The target was the four-helix bundle copper-binding protein of Nonomuraea glycinis.

Target sequence: MQLREMLRTEQRPERALVAHTVRMLFDCAQACTACASACLSEERITALRKSIKNSLDCADLCEATARMLSQGGAYDVDLIRAQIRTCTEVCVRSAEECERRGRGPACVEAAHRCVESCQALLAELG

Starting minibinder sequence: MSAEEEYAFRQKVRRFARRVFQELDRGEDVDEEVIERIFRETFKNSKTYERAKKYFKKMKKLYRR

Folding the sequences together gives this model.
């Protein structure tokens, strides 16, 4: 086994944590999609423009991150860390926007679980 | 309903939301007629259309304050 291959093997995060994080990311994407849908069902959707965009961005980023983490055998630890950090930030902003409006407690809960799992994964990735 | 069908439906929901957002972002007055047009263009087939109506009604109720 070449040194490069050996070093890459040693930087693998716990499989259970990765699987859990993927589930939380997909759950968050579904919750953000639901949140955007609820915003679009209001009579005054012009006032919800920022909330709609935040929810859509969060759903897209969570889904993309979940798909990246689900790929077998492919990793670039620096890239994955950067993606998870960005995804975590978007989830926090989405939750803050939902809290500010007083709407979407399920979205806030899904985002918080997702952030917790992403932060745990980041800590394990070093 | 299969995971693939659920995923495809959620993608259509997000596409609809983006199109409405684009109208809002341009500063246009987005009335019921514009929203209905975009809805029909997004959920073309009658089965998907009825599912989307139910989904949006459910989400409105679930996420109300």
């Amino acid at each position: 086994m070449q040194l490069r291959e050996m070093l890459r093997t040693e930087q693998r995060p716990e499989r259970a944590l990765v699987a859990h994080t993927v589930r939380m990311l997909f759950d968050c994407a579904q919750a953000c999609t639901a949140c955007a849908s609820a915003c679009l069902s209001e009579e005054r959707i012009t006032a919800l423009r920022k909330s709609i965009k935040n929810s859509l961005d969060c759903a897209d980023l969570c889904e993309a991150t979940a798909r990246m983490l689900s790929q077998g055998g492919a990793y670039d630890v620096d890239l994955i860390r950067a993606q998870i950090r960005t995804c975590t930030e978007v989830c926090v902003r989405s939750a803050e926007e939902c809290e500010r409006r007083g709407r979407g407690p399920a979205c806030v809960e899904a985002a918080h679980r997702c952030v917790e799992s992403c932060q745990a994964l980041l800590a394990e990735l070093g | 309903m299969s995971a693939e069908e659920e995923y495809a439906f959620r993608q259509k929901v997000r596409r609809f939301a983006r199109r409405v957002f684009q109208e809002l972002d341009r500063g246009e007055d987005v009335d019921e007629e514009v929203i209905e047009r975009i809805f029909r263009e997004t959920f073309k087939n009658s089965k998907t259309y009825e599912r989307a109506k139910k989904y949006f009604k459910k989400m409105k109720k679930l996420y109300r304050r």

All structures and outcomes described here were computed rather than measured, by predicting each complex and assessing its interface.

The first design, L24K, replaced a leucine in binder helix 1 that rested against the target's Ile45, Thr46 and Arg49. Predicted binding went down. Lys24 kept only Thr46 and the binder shifted, suggesting that this partly nonpolar patch suited leucine better than a charged side chain.

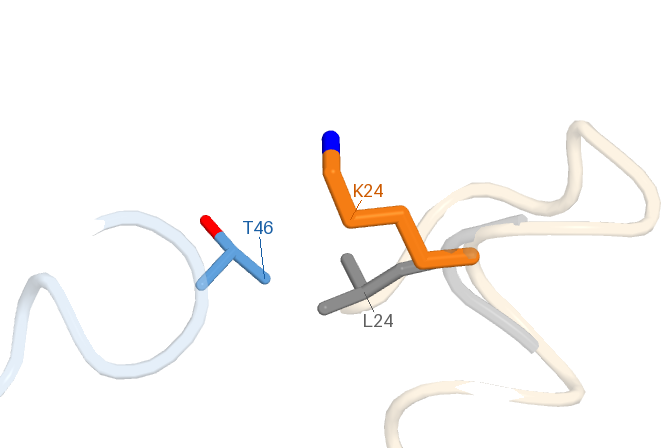
L24K beside target Thr46, with the old binder overlaid on the new pose, the old side chain gray, the new orange and the target residue blue. In every panel, a dashed line is a polar contact in that particular model; some don't hold up in repeat predictions, and the text doesn't count them.

R14D changed a helix 1 arginine that hydrogen-bonded to target Thr33, lay against Thr33, Leu56 and Ala59, and formed salt bridges with Asp60 and Glu63. The computed verdict was strongly detrimental. Asp14 merely grazed Thr33, and neighboring packing also lapsed. The short acid probably both lacked reach and was repelled by the target's carboxylates.

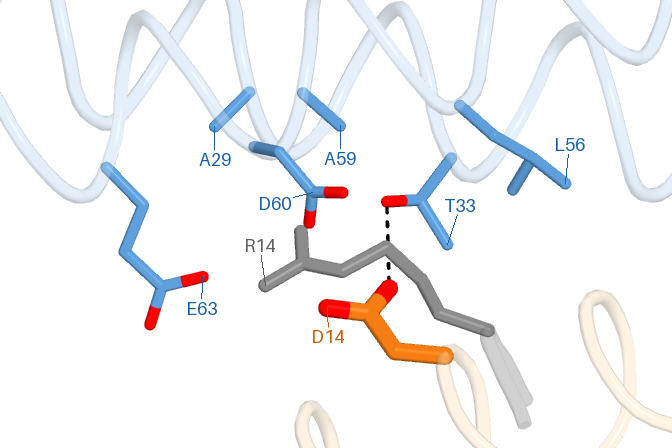
R14D with target Thr33, Leu56, Ala59, Asp60 and Glu63.

R64G altered an arginine in the binder's terminal loop that had no stable target partner. The variant's predicted affinity rose above that of the parent sequence, and the mutation was retained. Gly64 only brushed target Ala38 and Arg103, while binder Tyr63 exchanged target Ala38 for Cys107. A more flexible tail may have let the tyrosine settle differently.

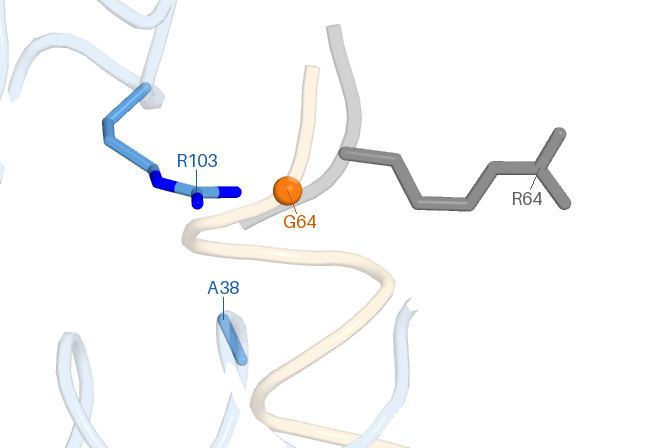
R64G near target Ala38 and Arg103.

The next design combined R18K, F56V and K60I. Binder Arg18 had touched target Leu56 and paired with Asp60; in helix 3, Phe56 had covered target Ser37 and Leu40, and Lys60 had met target Ser41. Modelled binding fell sharply. Lys18 preserved the arginine's contacts, whereas Val56 and Ile60 made no lasting ones, pointing to lost helix 3 packing as the likelier cause.

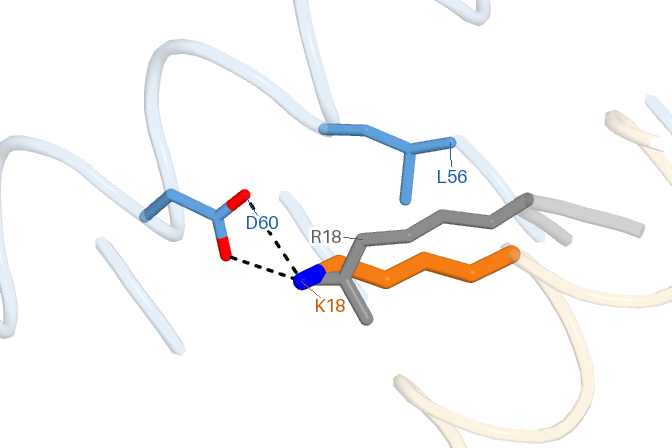
R18K with target Leu56 and Asp60.

D29N neutralized a binder loop aspartate that did not engage the target. The prediction judged it inconsequential. Asn29 likewise found no partner, which probably explains why the charge mattered little.

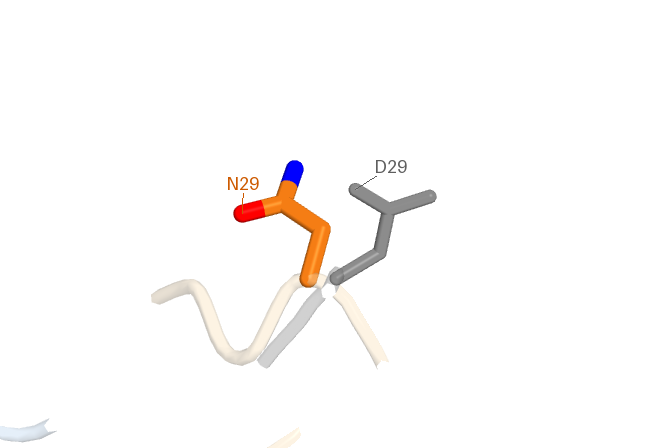
D29N, with no target residue close enough to draw.

R18K was then joined by V20A, K60R and Y63E. On the target, the old arginine had contacted Leu56 and Asp60, the helix 1 valine Leu40, the lysine Ser41, and the helix 3 tyrosine Ala34, Cys35, Ala106 and Cys107. Expected affinity sank below that of the parent sequence. Lys18 and Ala20 kept their partners and Arg60 gained a salt bridge to target Glu43, but Glu63 lay against only target Ala38. Losing the aromatic packing, along with the bridge from binder Asp25 to target Arg49, may have outweighed the gains.

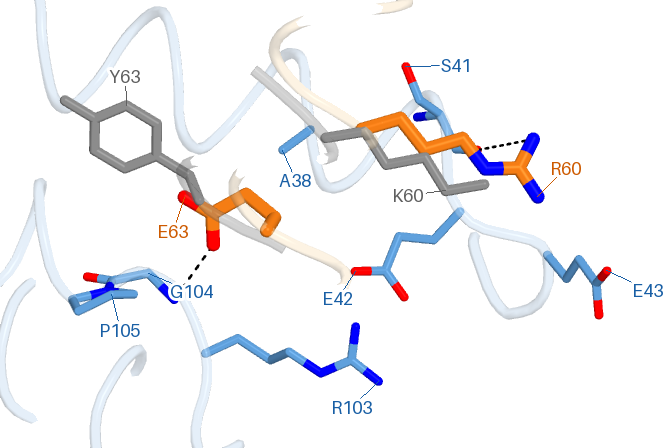
Y63E and K60R with target Ala38, Ser41, Glu42, Glu43 and Arg103.

Q11R, L24Q, F56V and R65Q came together. In helix 1, Gln11 had hydrogen-bonded to target Glu63 and Leu24 had occupied the patch around target Ile45; Phe56 had covered target Ser37 and Leu40, and terminal Arg65 had skimmed a target loop. Predicted binding dropped steeply. Arg11 lost the hydrogen bond, Gln24 held only target Thr46, though with a hydrogen bond, and Val56 and Gln65 made glancing contacts. Reduced hydrophobic packing probably contributed, but no mutation was isolated.

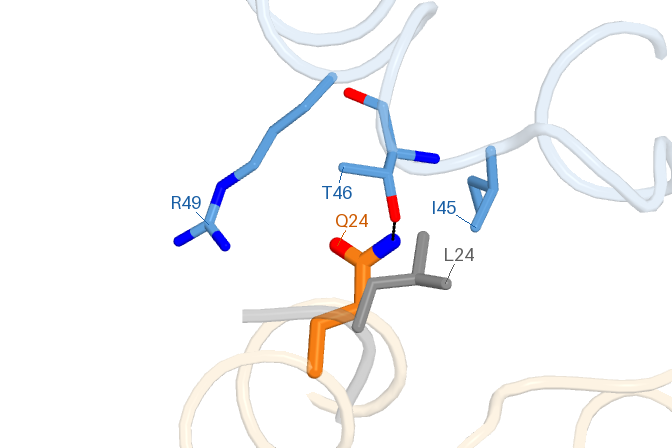
L24Q with target Ile45, Thr46 and Arg49, the old binder overlaid on the new pose.

R10H, V20F and Y63E changed the helix 1 residues touching target Gln30 and Leu40 and the tyrosine beside target Cys35 and Cys107. The modelled verdict was detrimental. His10 kept Gln30, and Phe20 added target Ile45. Glu63 formed a salt bridge with target Arg103 but sat near the like-charged Glu42. Both Y63E designs thus suggested that new ion pairs compensated poorly for the ring, although neither tested it alone.

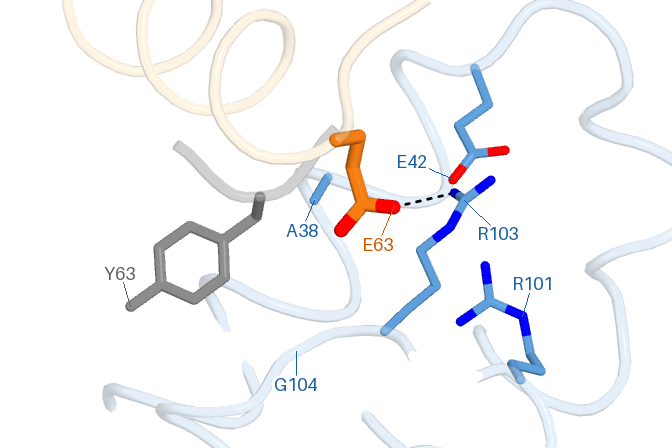
Y63E with target Ala38, Glu42 and Arg103, the old binder overlaid on the new pose.

R65N replaced the binder's last residue, which lightly touched target Arg101, Gly102 and Arg103. Predicted affinity stayed level, and the parent sequence was kept. Asn65 skimmed the same loop, so neither side chain appeared to contribute much.

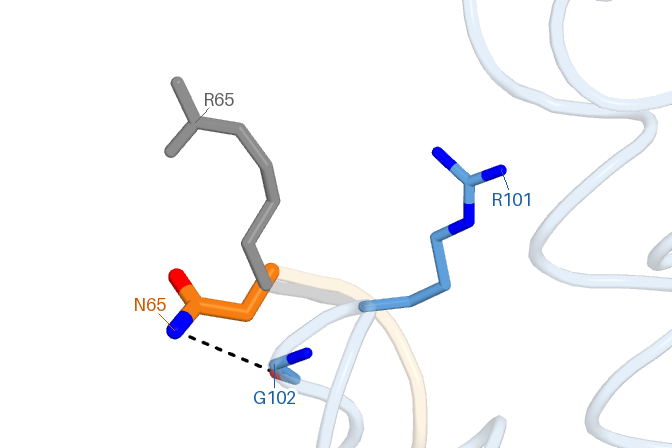
R65N near target Arg101 and Gly102.

R10H was next combined with A17F and F56S. Binder Arg10 had met target Gln30, Ala17 in helix 1 had met target Leu56, and Phe56 had covered target Ser37 and Leu40. Computed binding went down markedly. His10 added target Thr33 and Phe17 spread across target Ala36, Ser37, Leu40, Ile52 and Leu56, but Ser56 scarcely reached Leu40. Binder Val20 and Leu24 also lost contacts, so crowding by the new ring may have compounded removal of the old one.

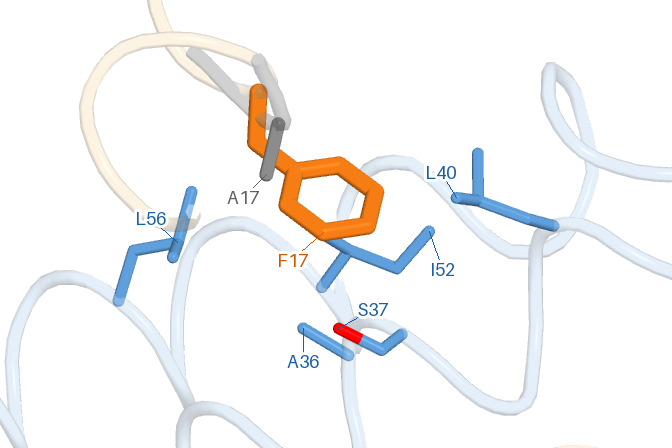
A17F amid target Ala36, Ser37, Leu40, Ile52 and Leu56.

R14F, F21L, L24A and D25L all fell in helix 1. On the target, the arginine had bridged Asp60 and Glu63, the phenylalanine had lain along Arg49, Ile52 and Lys53, the leucine had covered the Ile45 patch, and the aspartate had paired with Arg49. The prediction rated the variant detrimental. The binder shifted, placing Phe14 on target Gln30 and Thr33, Ala24 on target Leu40 and Ile45, and both new leucines around target Ile52 and Leu56. This nonpolar packing apparently did not repay the lost ion pairs.

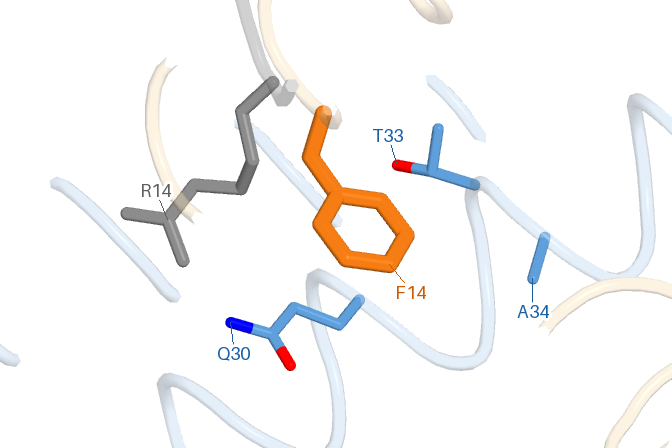
R14F with target Gln30, Thr33 and Ala34, the old binder overlaid on the new pose.

V13I, D25E and F56M replaced the helix 1 valine on target Thr33, the aspartate paired with target Arg49, and the ring over target Ser37 and Leu40. Expected affinity rose, and this design became the parent sequence. Ile13 kept Thr33, Glu25 kept the salt bridge, and Met56 rested on Ser37. Their shapes may have fitted better, but no new contact explained the gain.

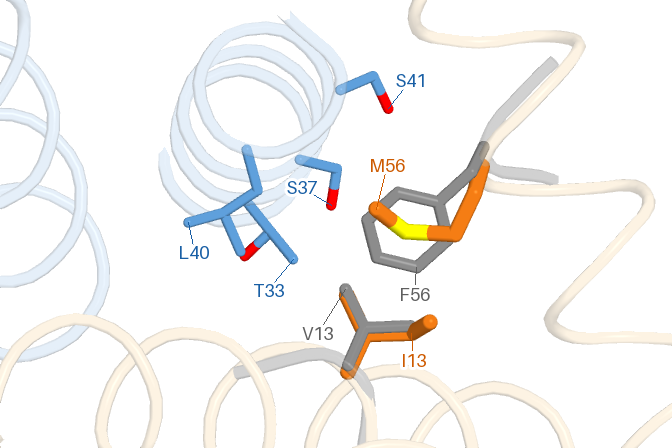
F56M and V13I with target Thr33, Ser37, Leu40 and Ser41.

R65N recurred in this background, where binder Arg65 leaned on target Arg101. Predicted binding stayed put, and the mutation was not retained. Asn65 only grazed target Gly102 and Arg103, implying that the arginine's contact was worth little.

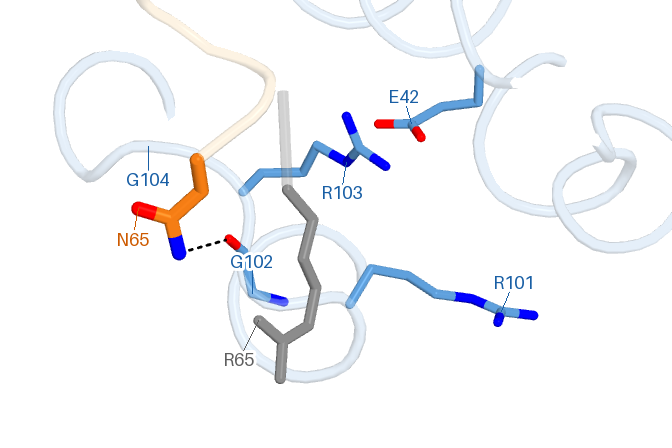
R65N near target Glu42 and Arg101 through Gly104.

I13T, R14N and I35V altered the isoleucine on target Thr33, the arginine bridging target Asp60 and Glu63, and a helix 2 residue brushing target Leu40 and Ile45. The computed verdict was severely detrimental. Thr13 and Val35 made only faint contacts, while Asn14 kept the Thr33 hydrogen bond but neither salt bridge. As with R14D, losing a long cation was the likely main cost.

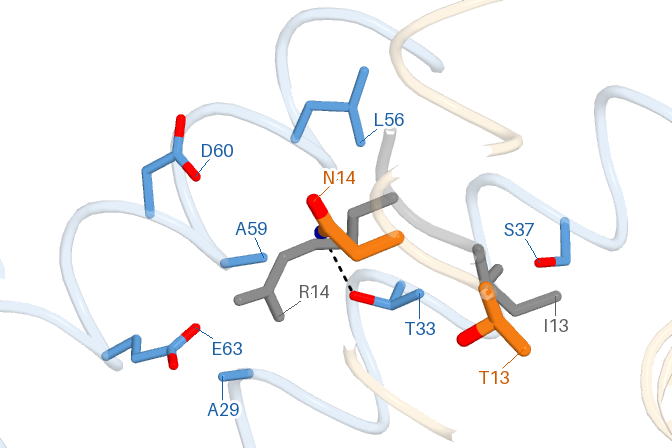
R14N and I13T with target Thr33, Leu56, Ala59, Asp60 and Glu63.

R14K, F16L, E32K and I35V changed the same arginine and helix 2 isoleucine, a helix 1 phenylalanine on target Leu40, and a helix 2 glutamate with no stable target partner. Predicted affinity climbed above that of the parent sequence, and all four were carried forward. Lys14 bridged target Asp60 and Glu63 and lay against Thr33, Leu56 and Ala59. Leu16 kept target Leu40, which binder Met56 now also reached; Lys32 brushed target Glu43, and Val35 stayed peripheral. Lysine seemingly supplied the necessary charge and reach, though no single mutation could be credited.

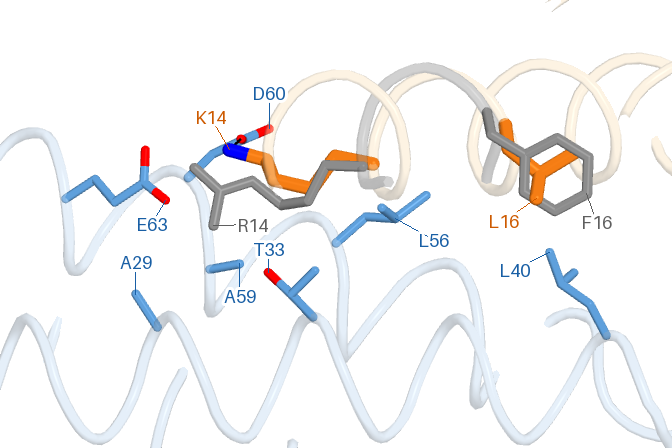
R14K and F16L with target Thr33, Leu40, Leu56, Asp60 and Glu63.

M59S shortened a helix 3 methionine resting on target Ala34. Modelled binding was essentially unchanged, and the parent sequence stood. Ser59 touched target Ala34 and Ala38 and hydrogen-bonded to Ser37, perhaps offsetting its smaller nonpolar surface.

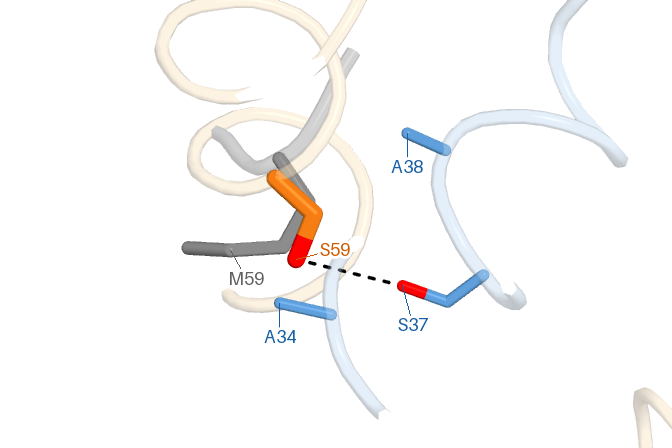
M59S with target Ala34, Ser37 and Ala38.

A17Q, M59I, K60R and L62M replaced residues that had respectively touched target Leu56, Ala34, Ser41 and, faintly, Gly104. The predicted verdict was strongly detrimental. Gln17 hydrogen-bonded to target Ser37 and the Thr33 backbone, Ile59 and Arg60 kept their partners, and Met62 remained marginal. Binder Lys14, however, lost its packing against target Thr33, Leu56 and Ala59. As with A17F, a larger residue may have displaced its neighbors, although neither mutation was tested alone.

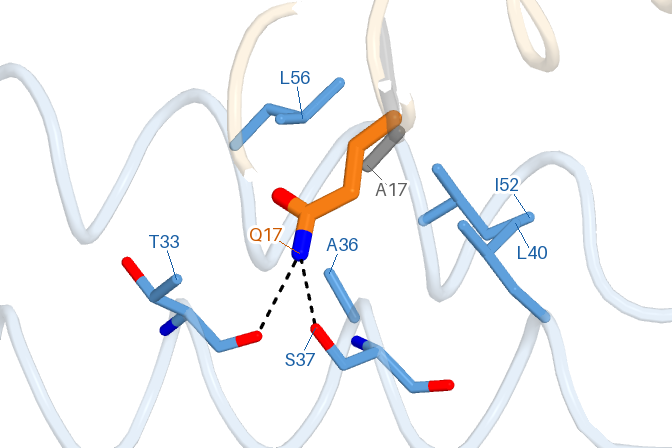
A17Q amid target Thr33, Ala36, Ser37 and Leu56.

F21W enlarged the helix 1 ring lying along target Arg49, Ile52 and Lys53. Expected affinity remained level with that of the parent sequence, which was kept. Trp21 held the same partners and added a hydrogen bond to the Arg49 backbone, suggesting that phenylalanine already provided the useful packing.

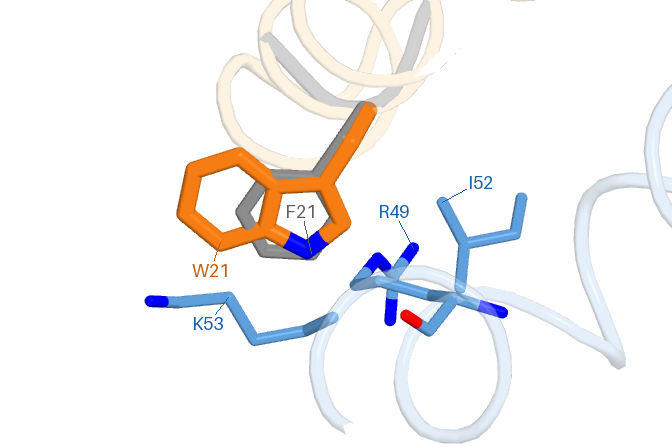
F21W with target Arg49, Ile52 and Lys53.

The best design therefore carried V13I, R14K, F16L, D25E, E32K, I35V, F56M and R64G. It was predicted to bind far better than the starting sequence, with a confidently modelled interface.

Final sequence: MSAEEEYAFRQKIKRLARRVFQELERGEDVDKEVVERIFRETFKNSKTYERAKKYMKKMKKLYGR

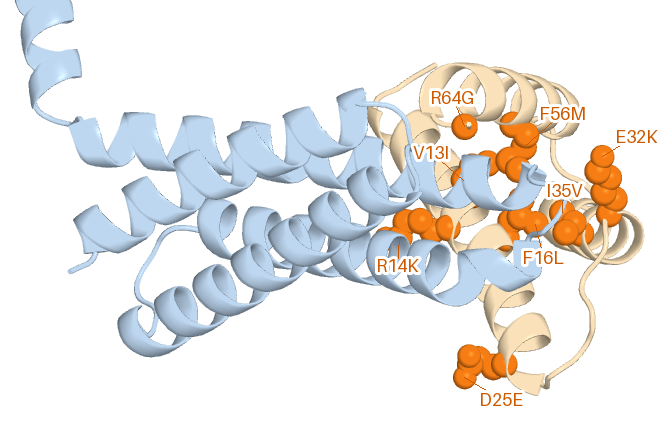
The final complex, with the target pale blue, the binder pale orange and side chains differing from the start as orange spheres.

Overall, the predictions favored a long cation at binder position 14, facing target Asp60 and Glu63, and leucine at position 24, beside target Thr46 and Arg49. Between them, the favored helix 1 placed nonpolar residues at 13, 16 and 20 against target Thr33 and Leu40, alanine at 17 against target Leu56, and an aromatic ring at 21 against target Ile52. Binder Gln11 and an acid at 25 added polar links to target Glu63 and Arg49. In helix 3, the predictions favored methionine or phenylalanine at 56, over target Ser37 and Leu40, and tyrosine at 63, beside target Cys35 and Cys107. Glycine helped at binder position 64, whereas 29, 59 and 65 tolerated the changes tried.

The clearest features to avoid in the binder were aspartate at 14 and lysine at 24. Combined mutations also argued, less directly, against neutral residues at 14, bulk at 17, short side chains at 56 and glutamate at 63. New contacts generally failed to improve predicted binding when they came at the expense of these established ones.